User: The target is a putative phage-associated repressor from Mammaliicoccus: MVSENKLSEQISLLRTKNGWTQQKLADELQVSKQSISYWETGRKAPKMKKIEEMAKLFNVSVSYILDGKSNSTYNSTAETIAAHLDGELTEDELQKVLEYVDFIKHQSK

The starting minibinder is: PSPGERRARKEFIINRILPAIDEVRREWTAVFFEARRAGDRARKRQARDTVAFLSYADEKLRAWIAQ

Predicted complex (target, then binder):
Amino acid sequence: MVSENKLSEQISLLRTKNGWTQQKLADELQVSKQSISYWETGRKAPKMKKIEEMAKLFNVSVSYILDGKSNSTYNSTAETIAAHLDGELTEDELQKVLEYVDFIKHQSK
Amino acid sequence: PSPGERRARKEFIINRILPAIDEVRREWTAVFFEARRAGDRARKRQARDTVAFLSYADEKLRAWIAQ
């Protein structure tokens, strides 16, 4: 079982490095600001679906959020985009590529 | 995929995606040199990896539209 202390640390770290307030993260995940505060202090843990949403939002693997390991095979966003680039490139896949490029643009700030 | 569908996807790549990749790659290249000057090894590595991914995406997309 992954420690909730590490998870809470990773959530706070990723939000802060992305330059976001707790309110901004709450808005992006469609939860209350209080939920973000509970997650970052370890009072409550987010459900796995919200962890998956944060992984996509911050462009990291679920494993990185859970325990800080950067070499997880579940860096799903980048690996998913790479798989799209290696495949048929449907209209839906091309839209996801553009959305990902826009996401990493915001990380440069 | 019909010829019309492929043409539409090619136009989307050329007019929207490749310009966005080029812009963002330039921004992250600047981040790389700023991080190097500041001695920020983690940020430098992040920027290097980001530029490498954007260059890979550019290569694959250009190959697709050349088919």
């Amino acid at each position: 079982m992954v420690s909730e202390n590490k998870l809470s640390e990773q959530i706070s770290l990723l939000r802060t490095k992305n330059g976001w307030t707790q309110q901004k993260l709450a808005d992006e995940l469609q939860v209350s600001k209080q939920s973000i505060s509970y997650w970052e202090t370890g009072r409550k843990a987010p459900k796995m679906k919200k962890i998956e949403e944060m992984a996509k939002l911050f462009n990291v693997s679920v494993s990185y959020i859970l325990d800080g390991k950067s070499n997880s095979t579940y860096n799903s966003t980048a690996e998913t985009i790479a798989a799209h680039l290696d495949g048929e490139l449907t209209e839906d896949e091309l839209q996801k590529v553009l959305e990902y490029v826009d996401f990493i643009k915001h990380q440069s700030k | 995929p019909s010829p019309g569908e492929r043409r539409a996807r090619k136009e989307f790549i050329i007019n929207r995606i490749l310009p966005a990749i080029d812009e963002v790659r330039r921004e992250w290249t600047a981040v790389f040199f700023e991080a190097r000057r500041a001695g920020d090894r983690a940020r430098k590595r992040q920027a290097r990896d980001t530029v490498a991914f954007l260059s890979y995406a550019d290569e694959k997309l250009r190959a697709w539209i050349a088919q």

All structures and binding effects here are computed predictions, not experimental measurements.

Can you tell me whether swapping the binder's V to D at position 24 improves affinity? V24, in the first helix, rests against target V101, I104 and K105.

Expert: No, predicted affinity drops sharply, and no reliable binding arrangement emerges. Burying a charge against this largely nonpolar patch is probably costly.

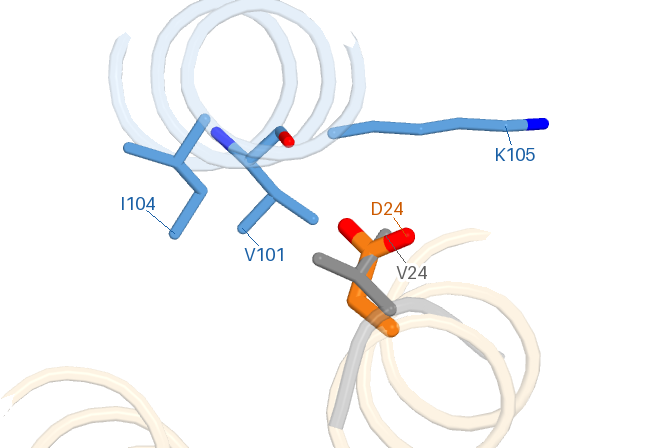
V to D at position 24, overlaid on the parent's pose near V101, I104 and K105, with the old side chain gray, the new orange and target residues blue. Here and below, any dashes link polar atoms that lie close in one sampled model; a bond that most other predictions lack is treated as absent in the text.

User: What happens with E to R at position 34? Binder E34 has no lasting target contact.

Expert: Predicted affinity holds steady. R34 only grazes target S108, apparently too little to matter, so the swap is not kept.

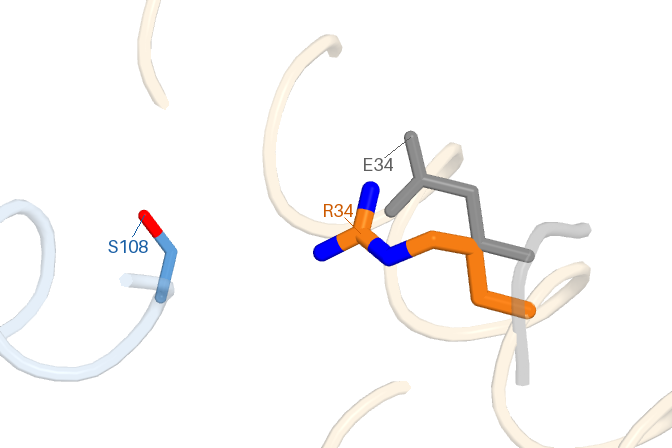
E to R at position 34, beside target S108.

User: What's A to S at position 35, also out of contact, likely to do?

Expert: Likely nothing. S35 doesn't engage the target either, and the parent sequence stays.

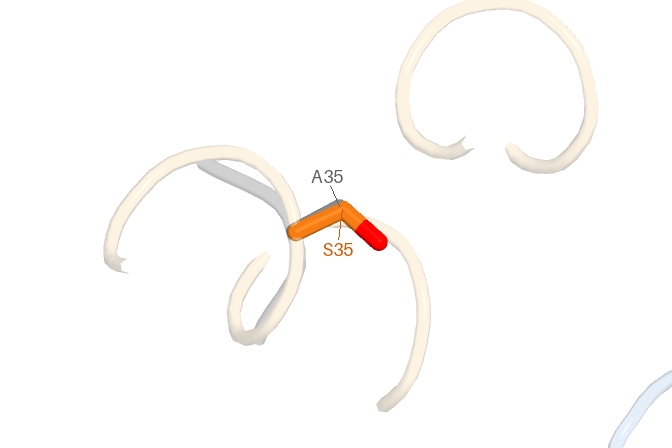
A to S at position 35, with no target residue nearby.

User: Do W to Y at position 28, L to R at 54 and L to Q at 61 improve affinity? W28 hydrogen-bonds to target I104's backbone and meets Q107 and S108. The second helix's L54 and L61 touch target I104 and L85, respectively.

Expert: No, predicted affinity drops steeply, with no dependable pose. Making two nonpolar contacts polar could explain it, as could shrinking the ring.

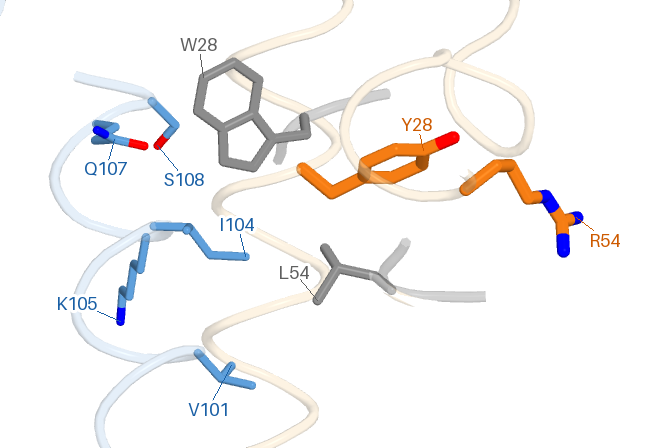
W to Y at position 28 and L to R at 54, overlaid near target I104, Q107 and S108.

User: What happens with F to A at position 12, A to V at 57 and W to Y at 64? F12 contacts target L94, Q95 and L98, A57 meets L85, and W64 lies on L89 while hydrogen-bonding to E88's backbone.

Expert: Predicted affinity falls heavily, and the binder's placement becomes uncertain. Lost nonpolar surface or crowding at position 57 may be responsible.

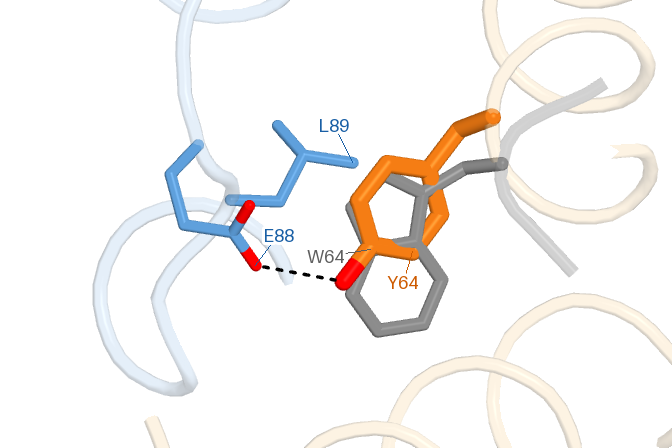
W to Y at position 64, beside target E88 and L89.

User: What are F to I at position 12, R to F at 16 and Y to K at 56 likely to do? Like F12, R16 touches target L98. Y56 covers target L85 and hydrogen-bonds to D86.

Expert: Likely diminish binding greatly, leaving no trustworthy pose. Lysine may cover L85 poorly, though any of the three could be responsible.

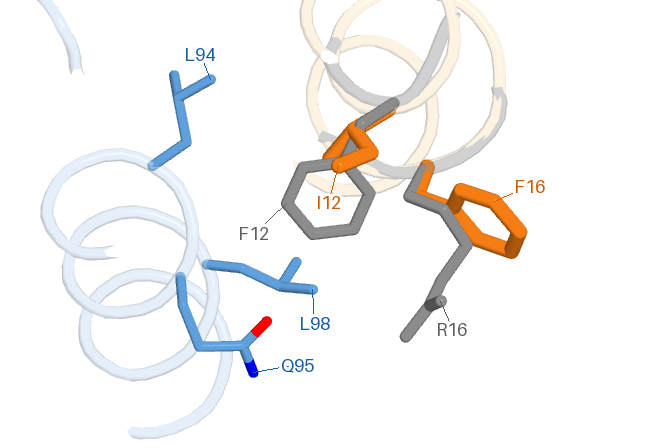
F to I at position 12 and R to F at 16, overlaid near target L94, Q95 and L98.

User: Do F to Q at position 12, I to V at 21 and E to D at 23 help? F12 sits on the target's leucines, I21 touches V101, and E23 forms a salt bridge with K105.

Expert: No, predicted affinity drops. D23 keeps the bridge, but Q12 only brushes target E91 and L94, and V21 scarcely reaches V101. Thinner nonpolar packing is the likely cause.

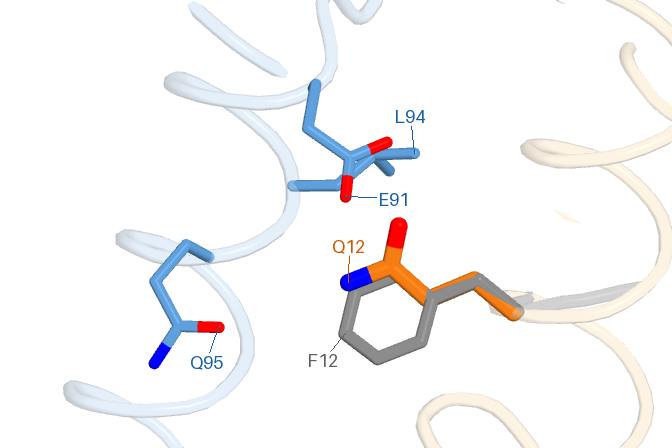
F to Q at position 12, near target E91, L94 and Q95.

User: What happens with Q to H at position 46? Q46 skims target Q107.

Expert: Predicted affinity holds steady. H46 meets target T16 and binder D40 pairs with R15, but binder R43 loses its backbone hydrogen bonds to Q107 and S108. These changes may cancel, and the starting sequence remains the parent.

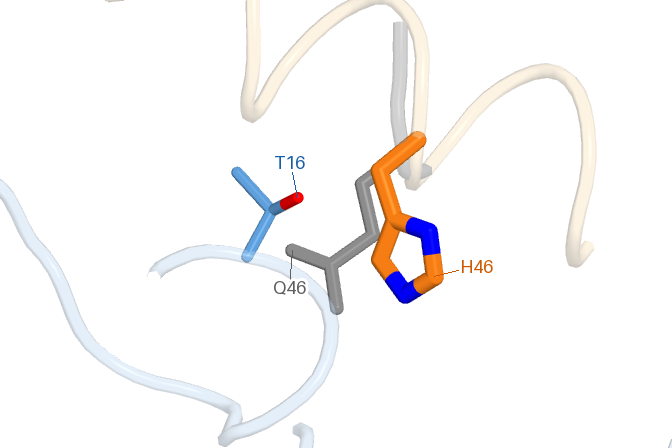
Q to H at position 46, beside target T16.

User: What are A to R at position 8, I to M at 17 and A to E at 52 likely to do? Neither alanine engages the target, while I17 touches L94 and L98.

Expert: Likely enhance binding, and this design becomes the parent sequence. R8 forms a salt bridge with target E91, and flexible M17 adds V97 to its contacts. Binder E52 has no stable partner. The charge pair and fuller packing may both contribute.

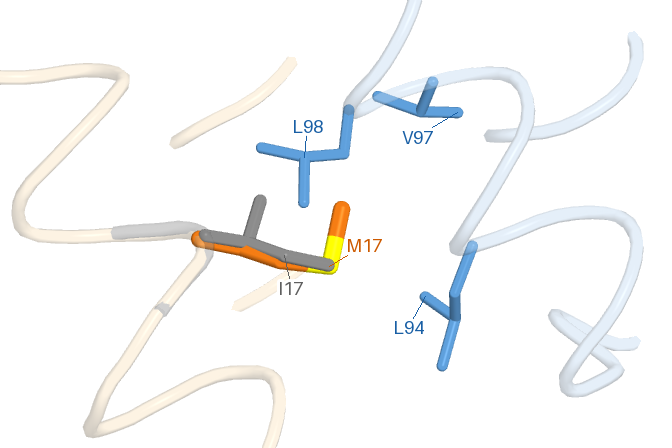
I to M at position 17, against target L94, V97 and L98.

User: Do F to M at position 12, R to I at 25 and F to V at 53 improve affinity? F12 touches target L94 and L98, R25 is free, and F53 nestles among Y74, I81, L85 and Y100.

Expert: No, predicted affinity drops sharply. M12 touches target L94 and Q95, I25 stays free, and V53 reaches only A78 and I81. Binder A57 also leaves L85. Valine may be too small for the pocket.

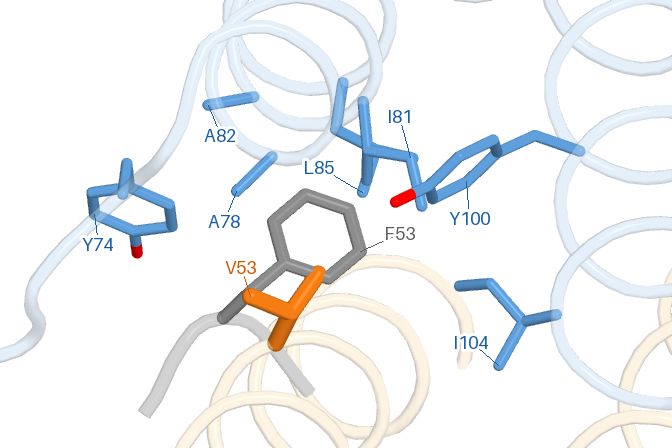
F to V at position 53, among target Y74, A78, I81, L85 and Y100.

User: What happens with R to K at position 8, I to Y at 21 and D to F at 49? R8 pairs with target E91, I21 touches V101, and D49 grazes S72 and T73.

Expert: Predicted affinity falls steeply, with no convincing pose. Lysine preserves the charge, so crowding by the new rings seems the likelier cause.

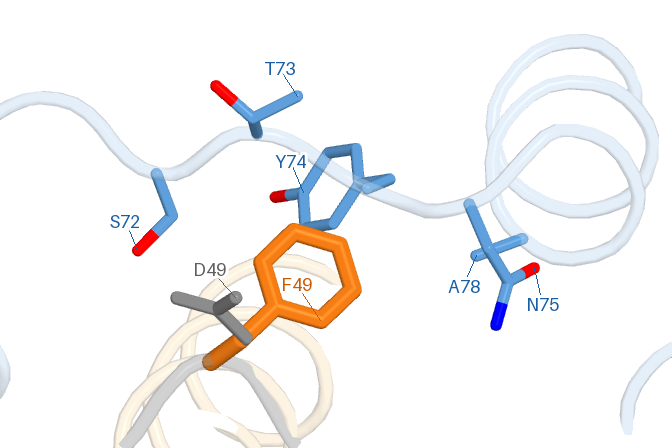
D to F at position 49, overlaid near target S72, T73 and Y74.

User: What are I to V at position 21, F to R at 33 and F to Y at 53 likely to do? I21 meets target V101, F33 is free, and F53 fills the pocket beside L85.

Expert: Likely diminish binding greatly. The pose shifts, V21 hardly reaches V101, and R33 finds no partner. Y53 moves to target A78 and E79, while binder Y56 and A57 leave L85. The pocket may not tolerate a hydroxyl.

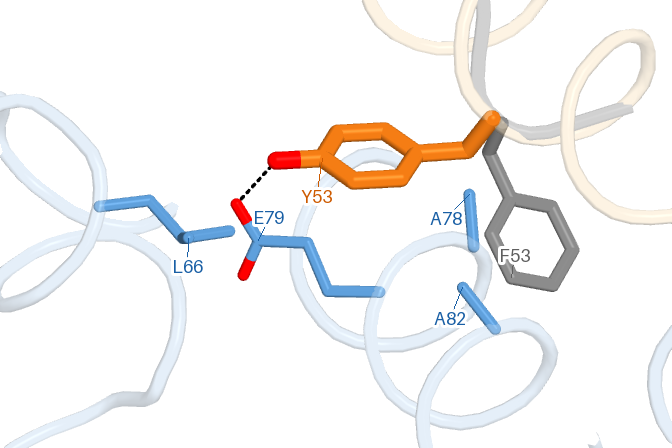
F to Y at position 53, near target A78, E79 and A82.

User: Does T to S at position 29 help? T29 has no consistent target contact.

Expert: No, predicted affinity is steady. S29 has none either, so the lost methyl probably matters little. The parent sequence stays.

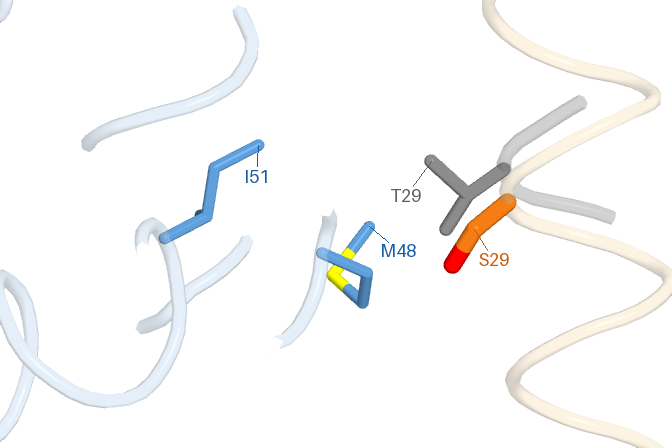
T to S at position 29, near target M48 and I51.

User: What happens with F to D at position 33, where the ring has no target partner?

Expert: Predicted affinity rises, and the swap joins the parent sequence. D33 touches target K47 and M48 and hydrogen-bonds to M48's backbone. Binder F32 now meets M48, while T29 reaches target K49 and hydrogen-bonds to target E52. A small acid probably suits this lysine-rich patch and helps extend the interface.

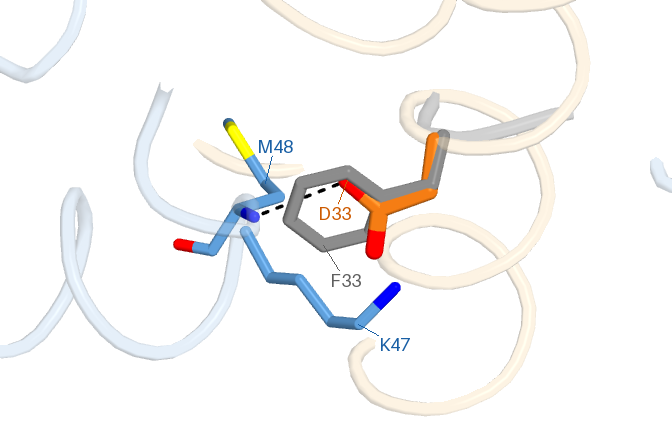
F to D at position 33, beside target K47 and M48.

User: What are I to L at position 13, D to Q at 49 and E to F at 52 likely to do? I13 touches target L94, and D49 grazes T73 and Y74. Binder E52 now hydrogen-bonds to target S63 and meets Y74.

Expert: Likely diminish binding greatly. L13 keeps L94, Q49 meets Y74, and F52 spreads across target S63, L66, D67, S72 and T73 without hydrogen bonding. Binder R25 and E27 lose salt bridges to target E52 and K105. Added bulk apparently cannot replace these polar links.

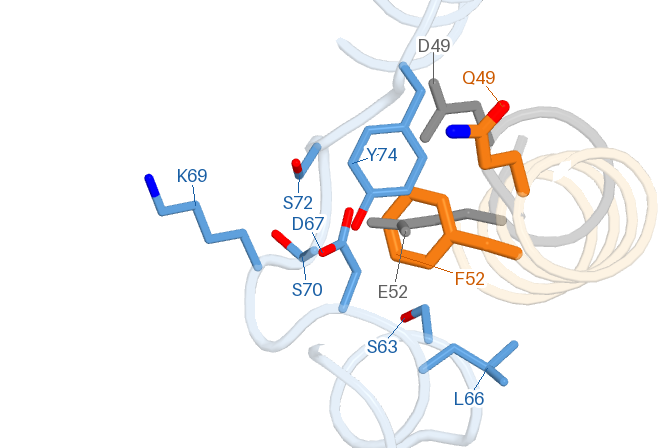
E to F at position 52 and D to Q at 49, near target S63, D67, S72 and Y74.

User: Do F to M at position 12, T to S at 29 and S to T at 55 improve affinity? F12 touches target L94 and L98, T29 engages target M48, K49 and E52, and S55 brushes that same E52.

Expert: Yes, predicted affinity improves, making this the parent sequence. M12 adds target Q95, S29 keeps M48 and its hydrogen bond, and T55 has no lasting contact. The contacts don't clearly explain the gain, but they suggest methionine fits, and that the earlier loss with M12 came from its companion swaps.

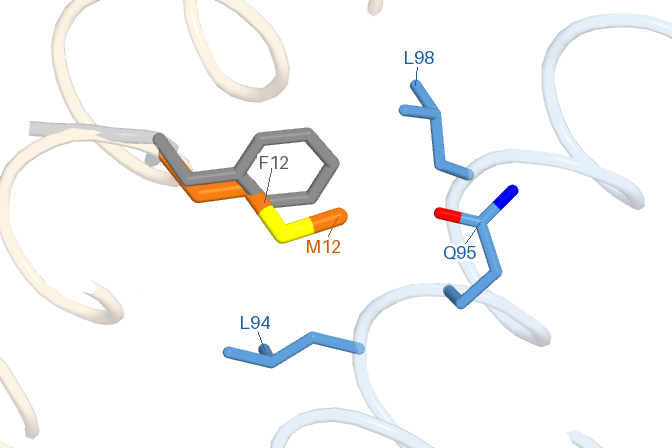
F to M at position 12, against target L94, Q95 and L98.

User: What happens with R to S at position 8, W to E at 28 and R to G at 43? R8 pairs with target E91, W28 lies along I104, Q107 and S108, and both W28 and R43 bond to the backbone there.

Expert: Predicted affinity falls. S8 and E28 make only glancing contact, and G43 none. Losing the salt bridge and backbone hydrogen bonds probably loosens both ends of the target's last helix.

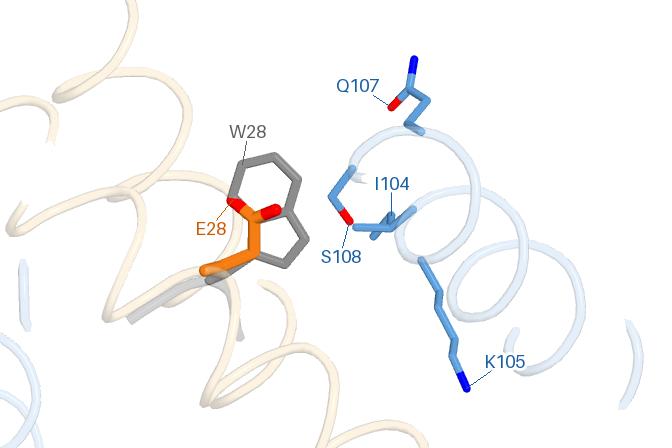
W to E at position 28, near target I104, Q107 and S108.

User: Which design comes out best, and what does this target want?

Expert: The best carries R8, M12, M17, S29, D33, E52 and T55, and is predicted to bind far better than the start: PSPGERRRRKEMIINRMLPAIDEVRREWSAVFDEARRAGDRARKRQARDTVEFLTYADEKLRAWIAQ

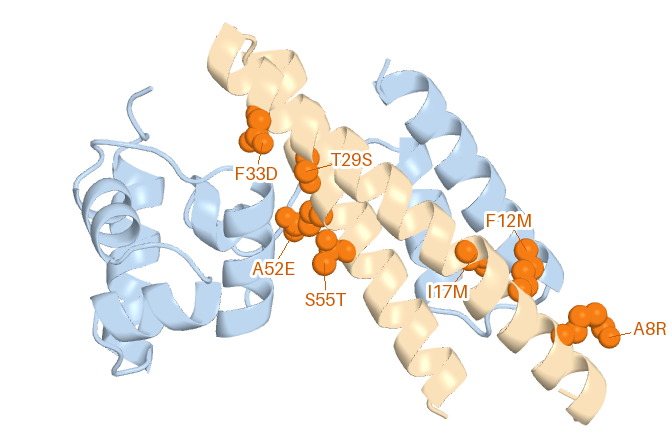
The final complex, with the target pale blue, the binder pale orange and changed side chains as orange spheres.

The predictions favor nonpolar binder residues at 12, 13, 17, 21 and 24 along target L94 through I104, with W28 at the far end. In the second helix they favor F53 in its pocket, L54 on target I104, Y56, A57 and L61 around L85, and W64 on L89.

At the edges, they favor complementary polar groups: binder R8 for target E91, acids at 23 and 27 for K105, D33 beside K47 and M48, binder E52 for S63, and R43 for the backbone of Q107 and S108.

They disfavor an acid at binder position 24 most clearly. On evidence from combined swaps only, they also discourage replacing W28, F53 or E52, resizing I21, or putting a small or polar residue at 12.